# Antibody replacements against a PsiF repeat

The target was the PsiF repeat from Burkholderia: MTIVTRNACRLIRLAVVAGFASLAAAPAAHAAKISQEGRCSIKENAPADPCKADRGLSATGVSPGKSHDACTAAKKLARENLEGLVSNKKCMAYTDCSKPCKVIESQ

The starting antibody Fv, with each chain numbered sequentially: VH: DVQLVESGGGLVQPGGSRKLSCSASGFTFSDYWMHWVRQAPEKGLEWVAYIRKSSSYIYYADTVKGRFTISRDDPKNTLFLQMTSLRSEDTAMYYCVRPSEDYSAWGLAFWGQGTTLTVSS VL: DIVMTQATSSVPVTPGESVSISCRSSKSLLYDNRITLLYWFLQRPGQSPQLLIYRASNRYSGVPDRFSGSGSGTAFTLTISRLEAEDVGVYYCMQTLQPPFTFGAGTKLELK

Backbone model:
Amino acid sequence: MTIVTRNACRLIRLAVVAGFASLAAAPAAHAAKISQEGRCSIKENAPADPCKADRGLSATGVSPGKSHDACTAAKKLARENLEGLVSNKKCMAYTDCSKPCKVIESQ
Amino acid sequence: DVQLVESGGGLVQPGGSRKLSCSASGFTFSDYWMHWVRQAPEKGLEWVAYIRKSSSYIYYADTVKGRFTISRDDPKNTLFLQMTSLRSEDTAMYYCVRPSEDYSAWGLAFWGQGTTLTVSS
Amino acid sequence: DIVMTQATSSVPVTPGESVSISCRSSKSLLYDNRITLLYWFLQRPGQSPQLLIYRASNRYSGVPDRFSGSGSGTAFTLTISRLEAEDVGVYYCMQTLQPPFTFGAGTKLELK
């Protein structure tokens, strides 16, 4: 599940659903909006007790902007979304957020 | 024991304001995302809002966006719901809800007894 | 918004029978091809809701094994085997795939 700030919640829905295709342009009150998508996951080598069920579980976060700060914010959100999904919160010690952010262009 | 005690309900006129409180005990409040869920008389459940640890993220149901503000005071183990521009459809029992410890932030396992808000002329 | 539909609003029941309650979602609730973000709650008369089933099929702590959840994608069932009198009340399904989180309208079980 991807959850963003209350101002960007609709983009979260599209990011989660639109894993199949990305539309770069969107007709909106603004010009095309640029966002960064961060992804965090529970490492496959997390201890089986208690993390077997959580290995490989991932979540994304989306933050507006092109900057490195936007990617950092997106990864922070992704980690927090992942924390909402794990079956055991101790497994958050095995989070990997190292993948580069994905640029999302919408509206 | 986990305890959640809501307060601050009562009778309010349309257009009025009210702040609900939820006092938490029996767990480390600052470690948990917290939710408000409401139930109109003789009706079903409606999720209202949640707030994450350290107030890092907040999300509202569309029916309350712009009118309600969820907040938390972690040193005082208290969750709040500030309500403004109240309407008759906001009349409900309001529950403070904590997730389960072991089953994700969405396993809404611990519910308070609720506090009733009535919005009526 | 994801719409949760419980088509049956009330079911008269007799203790000892098995009963099933249906829930449908307007969108698949499967997250990351791994977990189904569907939850079941019971609200007994005069009480706060209680969590019964998390992630479609897992009983919450302390929930008797006569309660079971099944289903995937967009169609879900809560089954109560050997129903007891204290199982009466209103049953709600809820999705947490995306905010706003939404409940079904509820299915009331009541004694005949």
């Amino acid at each position: 599940m991807t959850i963003v700030t209350r101002n960007a919640c609709r983009l979260i829905r599209l990011a989660v659903v639109a894993g199949f295709a990305s539309l770069a342009a969107a007709p909106a009150a603004h010009a095309a909006k640029i966002s960064q998508e961060g992804r965090c996951s529970i490492k496959e080598n997390a201890p089986a007790d208690p993390c077997k069920a959580d290995r490989g579980l991932s979540a994304t976060g989306v933050s507006p902007g092109k900057s490195h700060d936007a990617c950092t914010a997106a990864k922070k959100l992704a980690r927090e979304n992942l924390e909402g999904l794990v079956s055991n919160k101790k497994c958050m010690a095995y989070t990997d957020c190292s993948k580069p952010c994905k640029v999302i262009e919408s509206q | 024991d986990v305890q959640l005690v809501e307060s601050g309900g009562g009778l309010v006129q349309p257009g009025g304001s009210r702040k609900l409180s939820c006092s938490a005990s029996g767990f480390t409040f600052s470690d948990y995302w917290m939710h408000w869920v409401r139930q109109a008389p003789e009706k079903g459940l409606e999720w209202v809002a949640y707030i994450r640890k350290s107030s890092s993220y907040i999300y509202y149901a569309d029916t309350v966006k712009g009118r309600f503000t969820i907040s938390r005071d972690d040193p005082k183990n208290t969750l709040f719901l500030q309500m403004t521009s109240l309407r008759s459809e906001d009349t409900a029992m309001y529950y403070c809800v904590r997730p389960s410890e072991d089953y994700s932030a969405w396993g809404l396992a611990f519910w308070g007894q609720g506090t009733t808000l009535t919005v009526s002329s | 918004d994801i719409v949760m539909t419980q088509a049956t609003s009330s079911v008269p029941v007799t203790p000892g029978e098995s009963v099933s309650i249906s829930c449908r979602s307007s969108k698949s609730l499967l997250y990351d091809n791994r977990i189904t973000l569907l939850y079941w709650f019971l609200q007994r008369p005069g009480q706060s809701p209680q969590l019964l089933i998390y992630r479609a099929s897992n009983r919450y702590s302390g929930v008797p094994d006569r309660f079971s959840g099944s289903g995937s994608g967009t169609a879900f069932t809560l089954t109560i085997s050997r129903l007891e009198a204290e199982d009466v009340g209103v049953y709600y399904c809820m999705q947490t795939l995306q905010p706003p989180f939404t409940f079904g309208a509820g299915t009331k079980l009541e004694l005949k």

All structures and binding outcomes here were predicted by computation, not measured.

## VL CDR1 and neighbouring loops

The first candidate changed Y to L at VH position 59, Y to D at VL 31 and R to S at VL 34. VH Y59 grazed target V4. VL Y31 and R34 hydrogen-bonded to the target backbone and together packed against its M1, G56, L57 and L85. The predicted effect was strongly negative, with no reliable pose. The shorter VL side chains probably could not cover that surface.

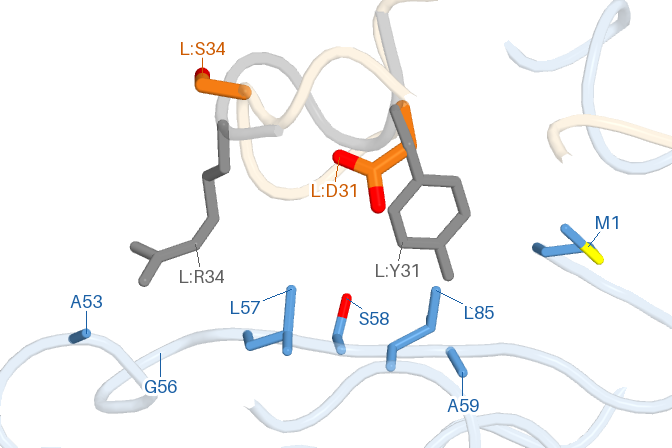
VL Y to D at 31 and R to S at 34 near target G56, L57 and S58, with old side chains gray, new ones orange and the target blue. These views use one predicted model apiece and draw its polar contacts as dashes; the text follows the consensus of the predictions, so the two can differ.

Next came Y to H at VH 50, S to M at VH 104 and R to T at VL 34. These positions had brushed target I3, packed on target L85 and bonded to the backbone of target A53 and R55, respectively. The predicted effect was sharply negative. No convincing complex formed, perhaps because threonine lacks arginine's reach.

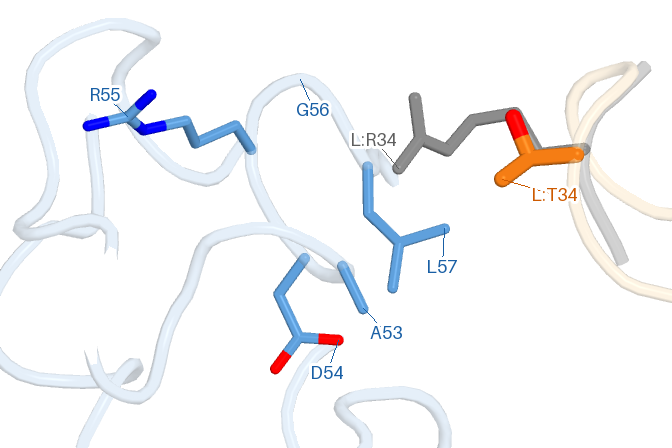
VL R to T at 34 beside target A53 to L57.

Another candidate carried F to V at VH 29, W to P at VH 106 and D to G at VL 32. VH F29 had no steady contact, VH W106 touched target I3 and G84, and VL D32 hydrogen-bonded to target S58. The predicted effect was neutral, and the parent sequence stayed. None of the new residues held the target, but the pose shifted and VL I35 and R55 gained contacts at target G84 or L85, possibly compensating.

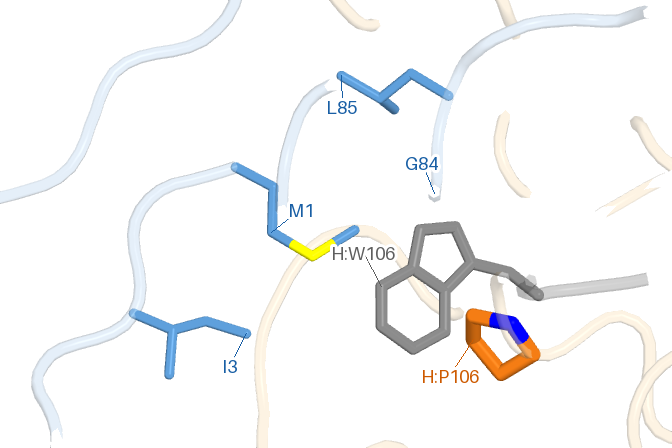
VH W to P at 106 near target I3 and G84.

Three VL replacements followed: K to S at 27, which made no stable contact, R to F at 34, which lay against target G56 and L57, and R to I at 55, which bonded to target L85. The predicted effect was strongly negative, leaving no dependable pose. Hydrophobic side chains cannot supply arginine's hydrogen bonds to backbone oxygens, a plausible cause.

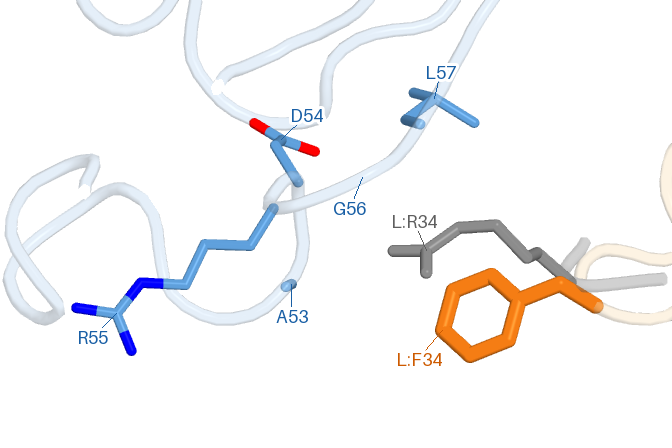
VL R to F at 34 beside target A53 to L57.

S to N at VH 104 was combined with D to R at VL 32 and L to I at VL 97. The old residues met target L85, S58 and, faintly, M1, respectively. This had an essentially neutral predicted effect and was not kept. In a shifted pose, VH N104 grazed target G84, VL I97 lost contact and VH A105 lost its backbone bond. VL R32 bonded to the backbone of target S58 despite the like charge of target R39 nearby, suggesting that aspartate was not essential.

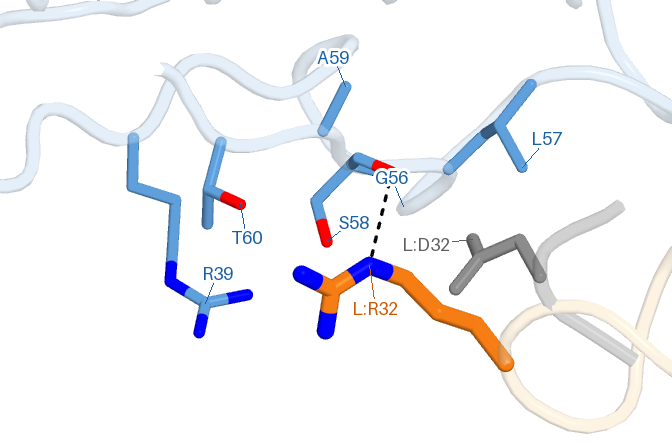
VL D to R at 32 near target R39 and S58.

## VH CDR3 and target residues 83 to 89

The next candidate introduced Y to F at VH 103, S to T at VH 104 and L to R at VL 97. VH Y103 had only skimmed target V86 and S87, VH S104 rested on target L85, and VL L97 grazed target M1. The predicted effect was positive, and this became the parent sequence.

The pose moved: VH F103 packed on target V86 and S87, and VH T104 on target E83, while VL R97 still grazed M1. VH Y32, E101 and D102 gained contacts with target N88 or K89, although VH W33 lost packing on target E80 and VH A105 lost its backbone bond. Dropping a hydroxyl and adding a methyl may have seated the loop better, but no replacement was tested alone.

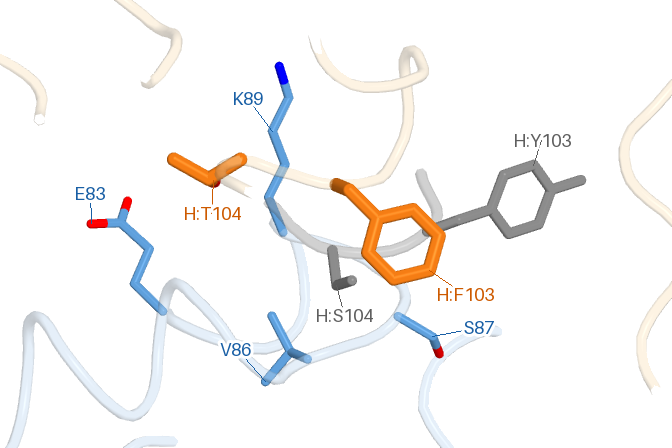
VH S to T at 104 and Y to F at 103 near target E83, V86 and S87.

F to V at VH 103 and T to V at VH 104 then altered those packing residues, alongside R to W at VL 55. That arginine had formed a salt bridge with target D54 and contacted target L85 and S87. A large negative effect was predicted, with no credible pose. Losing the ring, the hydroxyl or the charge could each have contributed.

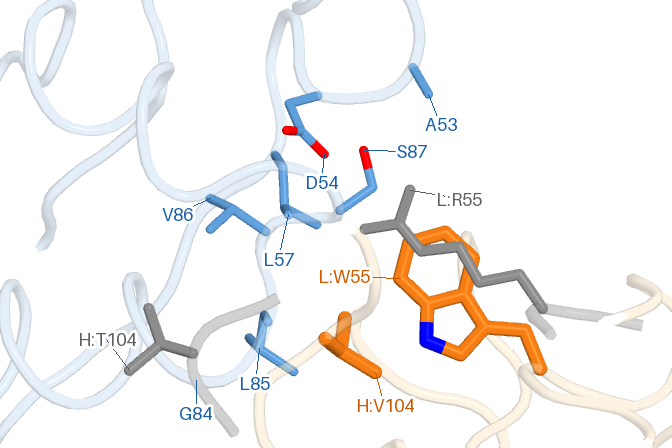
VL R to W at 55 and VH T to V at 104 near target D54 and L85.

Another candidate had D to V at VH 102, T to Y at VH 104 and R to N at VL 34. VH D102 had packed on target N88 and bonded backbone to backbone with K89, while the other two met target E83 and R55 to L57, respectively. The predicted effect was heavily negative. No pose was dependable, and tyrosine may have been too bulky at 104.

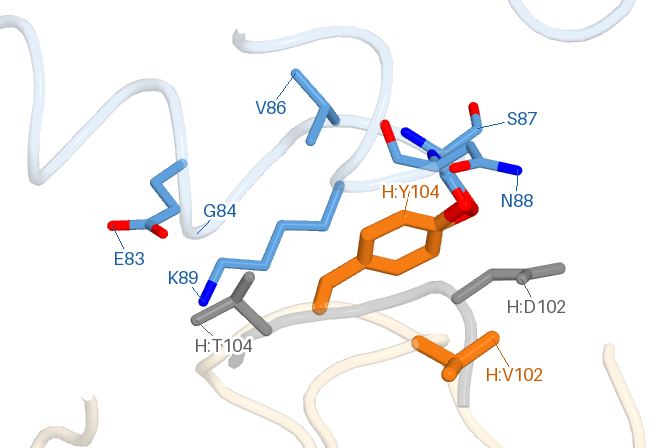
VH T to Y at 104 and D to V at 102 along target E83 to K89.

Y to L at VH 32 came with Y to E at VH 59 and R to G at VL 97. VH Y32 hydrogen-bonded to target K89, VH Y59 had no steady partner, and VL R97 brushed target M1. Here the predicted effect was positive, and all three entered the parent sequence. VH L32 only grazed target K89 and the other two made no lasting contact, so the contacts did not explain the gain.

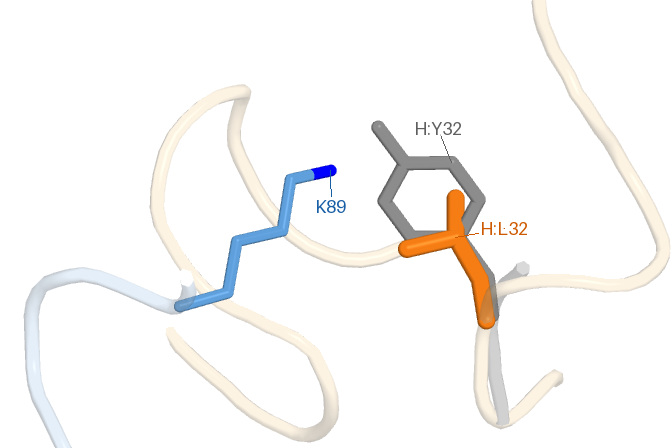
VH Y to L at 32 beside target K89.

Next were D to N at VH 102, A to V at VH 105 and R to V at VL 55. The old residues engaged target N88 and K89, G84, and D54 and S87, respectively. The predicted effect was strongly negative, without a trustworthy pose. Valine could not preserve the salt bridge to target D54, and at VH 105 it may have crowded the target's glycine.

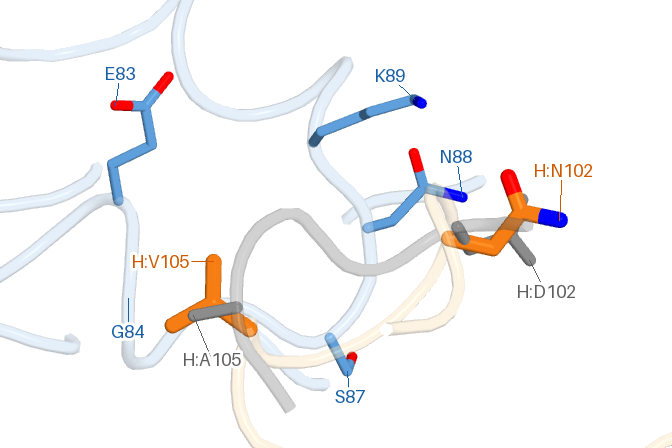
VH D to N at 102 and A to V at 105 near target G84, N88 and K89.

## VH CDR2 and the target helix

One candidate joined R to S at VH 52, F to W at VH 103 and D to K at VL 32. VH R52 had a salt bridge to target E80 and a hydrogen bond to N81. The others contacted target V86 and S87, and S58, respectively. The predicted effect was severely negative, and no reliable pose emerged. Serine probably could not replace arginine's two links to the helix.

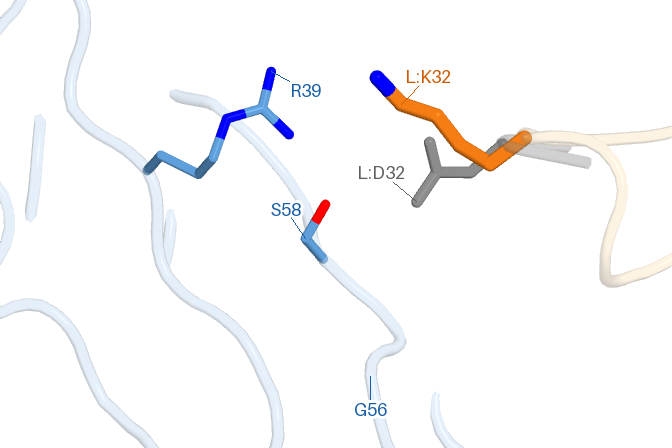
VL D to K at 32 near target R39 and S58.

W to S at VH 33, R to V at VH 52 and D to L at VH 102 replaced residues touching target G84, E80 and N81, and N88 and K89, respectively. The result was a large negative predicted effect and no settled complex. Shrinking two large side chains likely left the helix poorly covered.

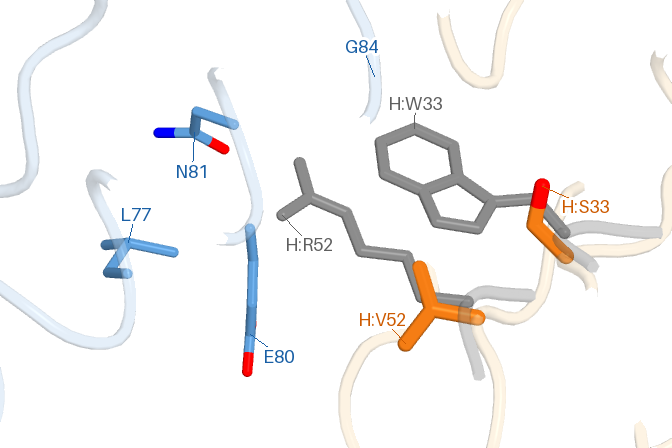
VH R to V at 52 and W to S at 33 near target E80, N81 and G84.

R to K at VH 52 and K to R at VH 53 swapped the residues salt-bridged to target E80 and E83, while D to I at VL 32 replaced the partner of target S58. The predicted effect was strongly negative, with no convincing pose. Both VH charges remained, so side-chain geometry may have mattered, though the VL replacement could also have been responsible.

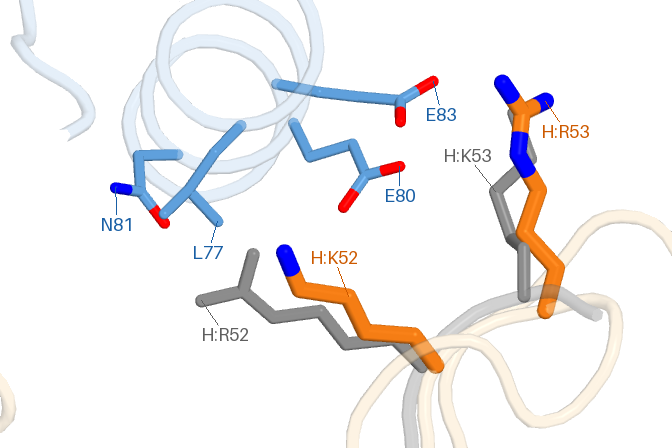
VH R to K at 52 and K to R at 53 near target E80 and E83.

The following candidate had L to I at VH 32, S to N at VH 56 and R to K at VL 55. These positions had grazed target K89, hydrogen-bonded to target E80, and held target D54 and S87, respectively. Its predicted effect was steeply negative. VH I32 lost contact, while VH N56 kept its bond. VL K55 bonded to target L85 and S87 but lacked the D54 salt bridge. VH W106 gained packing on target G84, but VH 102 to 104 each lost some, suggesting a loosened loop.

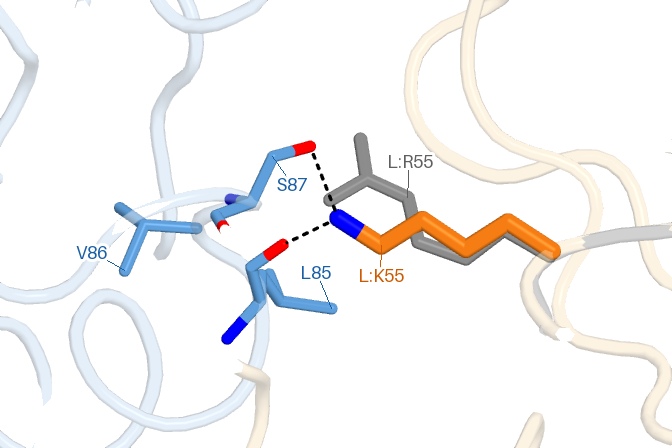
VL R to K at 55 beside target L85 to S87.

## Contacts across both chains

D to L at VH 102, D to T at VL 32 and I to K at VL 35 changed the partners of target N88 and K89, S58, and L57, respectively. The predicted effect was strongly negative, and the pose was unresolved. A charged lysine may have suited the target's hydrophobic L57 poorly.

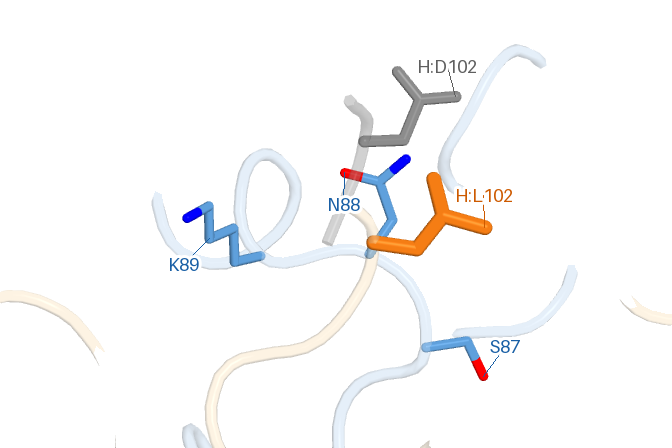
VH D to L at 102 near target N88 and K89.

F to Q at VH 103, over target V86 and S87, was tried with Y to F at VL 31 and R to S at VL 34. Both VL residues had packed on target L57 and bonded to nearby backbone, and R34 also salt-bridged target E44. A large negative effect was predicted. No firm pose remained, plausibly because those polar links and the VH ring were gone.

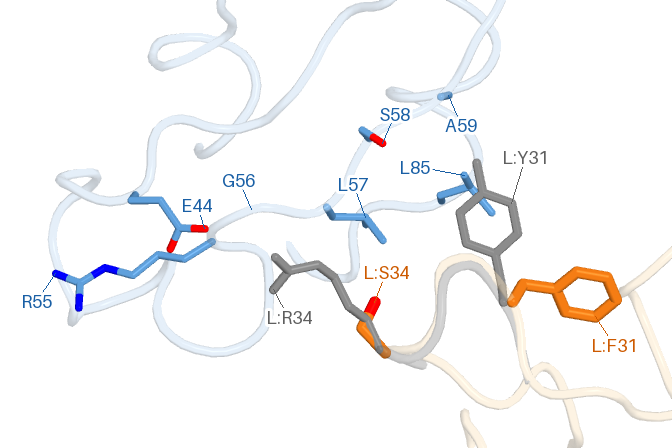
VL Y to F at 31 and R to S at 34 near target E44, L57 and S58.

Another candidate changed VH R to N at 52, F to Y at 103 and T to L at 104, which had contacted target E80 and N81, V86 and S87, and E83, respectively. The predicted effect was sharply negative, with no reliable complex. Tyrosine at 103 had supported a pose earlier, making the lost arginine or bulkier leucine likelier causes.

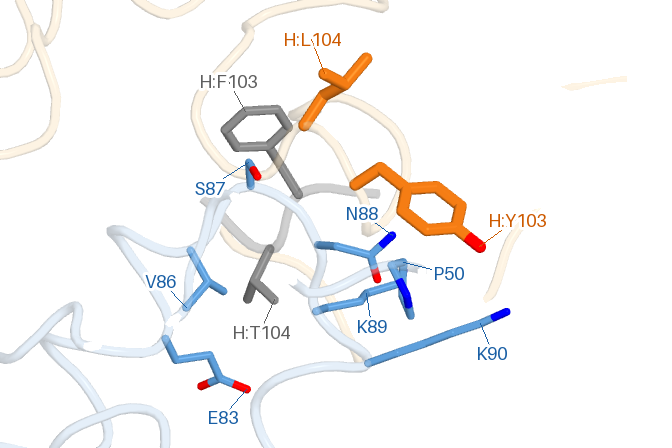
VH F to Y at 103 and T to L at 104 near target E83, V86 and S87.

VH W to Q at 33, K to Y at 53 and W to L at 106 replaced a ring packed on target G84, a salt bridge to target E83 and a faint contact with G84. The predicted effect was strongly negative, without a credible pose. Since an earlier candidate had tolerated losing VH W106, the other two replacements were more suspect.

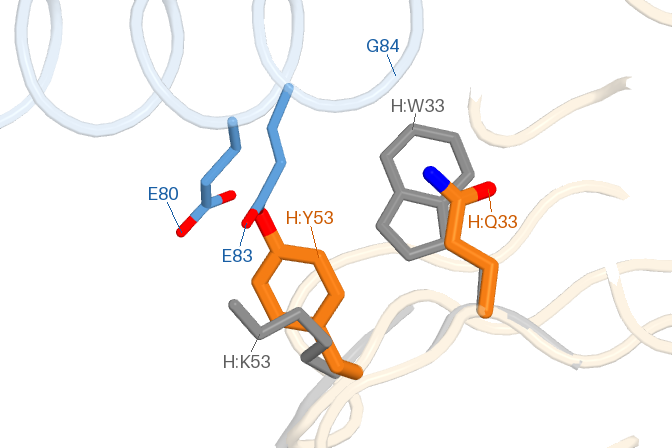
VH K to Y at 53 and W to Q at 33 near target E80, E83 and G84.

## The interface as a whole

The best design carried VH L32, E59, F103 and T104 with VL G97. Its predicted improvement over the start was large, and confidence in its modelled interface was moderate.

Its sequence was: VH: DVQLVESGGGLVQPGGSRKLSCSASGFTFSDLWMHWVRQAPEKGLEWVAYIRKSSSYIEYADTVKGRFTISRDDPKNTLFLQMTSLRSEDTAMYYCVRPSEDFTAWGLAFWGQGTTLTVSS VL: DIVMTQATSSVPVTPGESVSISCRSSKSLLYDNRITLLYWFLQRPGQSPQLLIYRASNRYSGVPDRFSGSGSGTAFTLTISRLEAEDVGVYYCMQTGQPPFTFGAGTKLELK

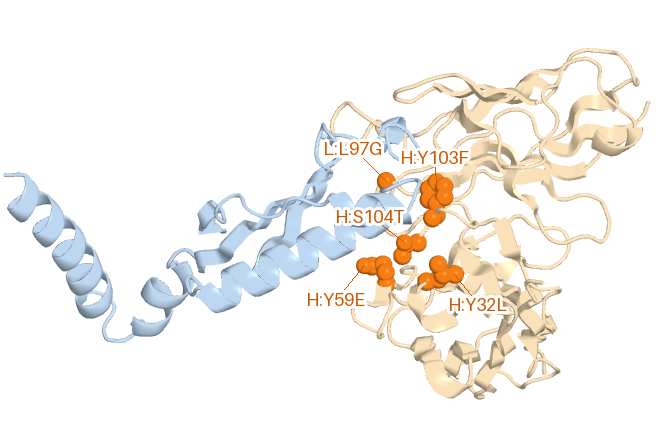
The final complex, with the target pale blue, the antibody pale orange and side chains differing from the start as orange spheres.

Because replacements always came in threes, preferences at single positions remained inferences. The predictions favored positive side chains facing the target's acids: VH R52 at E80, VH K53 at E83, VL R34 at E44 and VL R55 at D54. They favored VL Y31, I35 and L37 packing around target L57 and L85, and VH W33 and a small A105 against target G84. Along target E83 to K89, they favored VH D102, phenylalanine at 103 and a small polar residue at 104, with threonine in the best design.

VL 32 and VH 106 appeared more tolerant. The predictions argued against bulk at VH 104, shrinking the rings at VH 33 or 103, and replacing any of the three interface arginines, even with lysine where that was tried.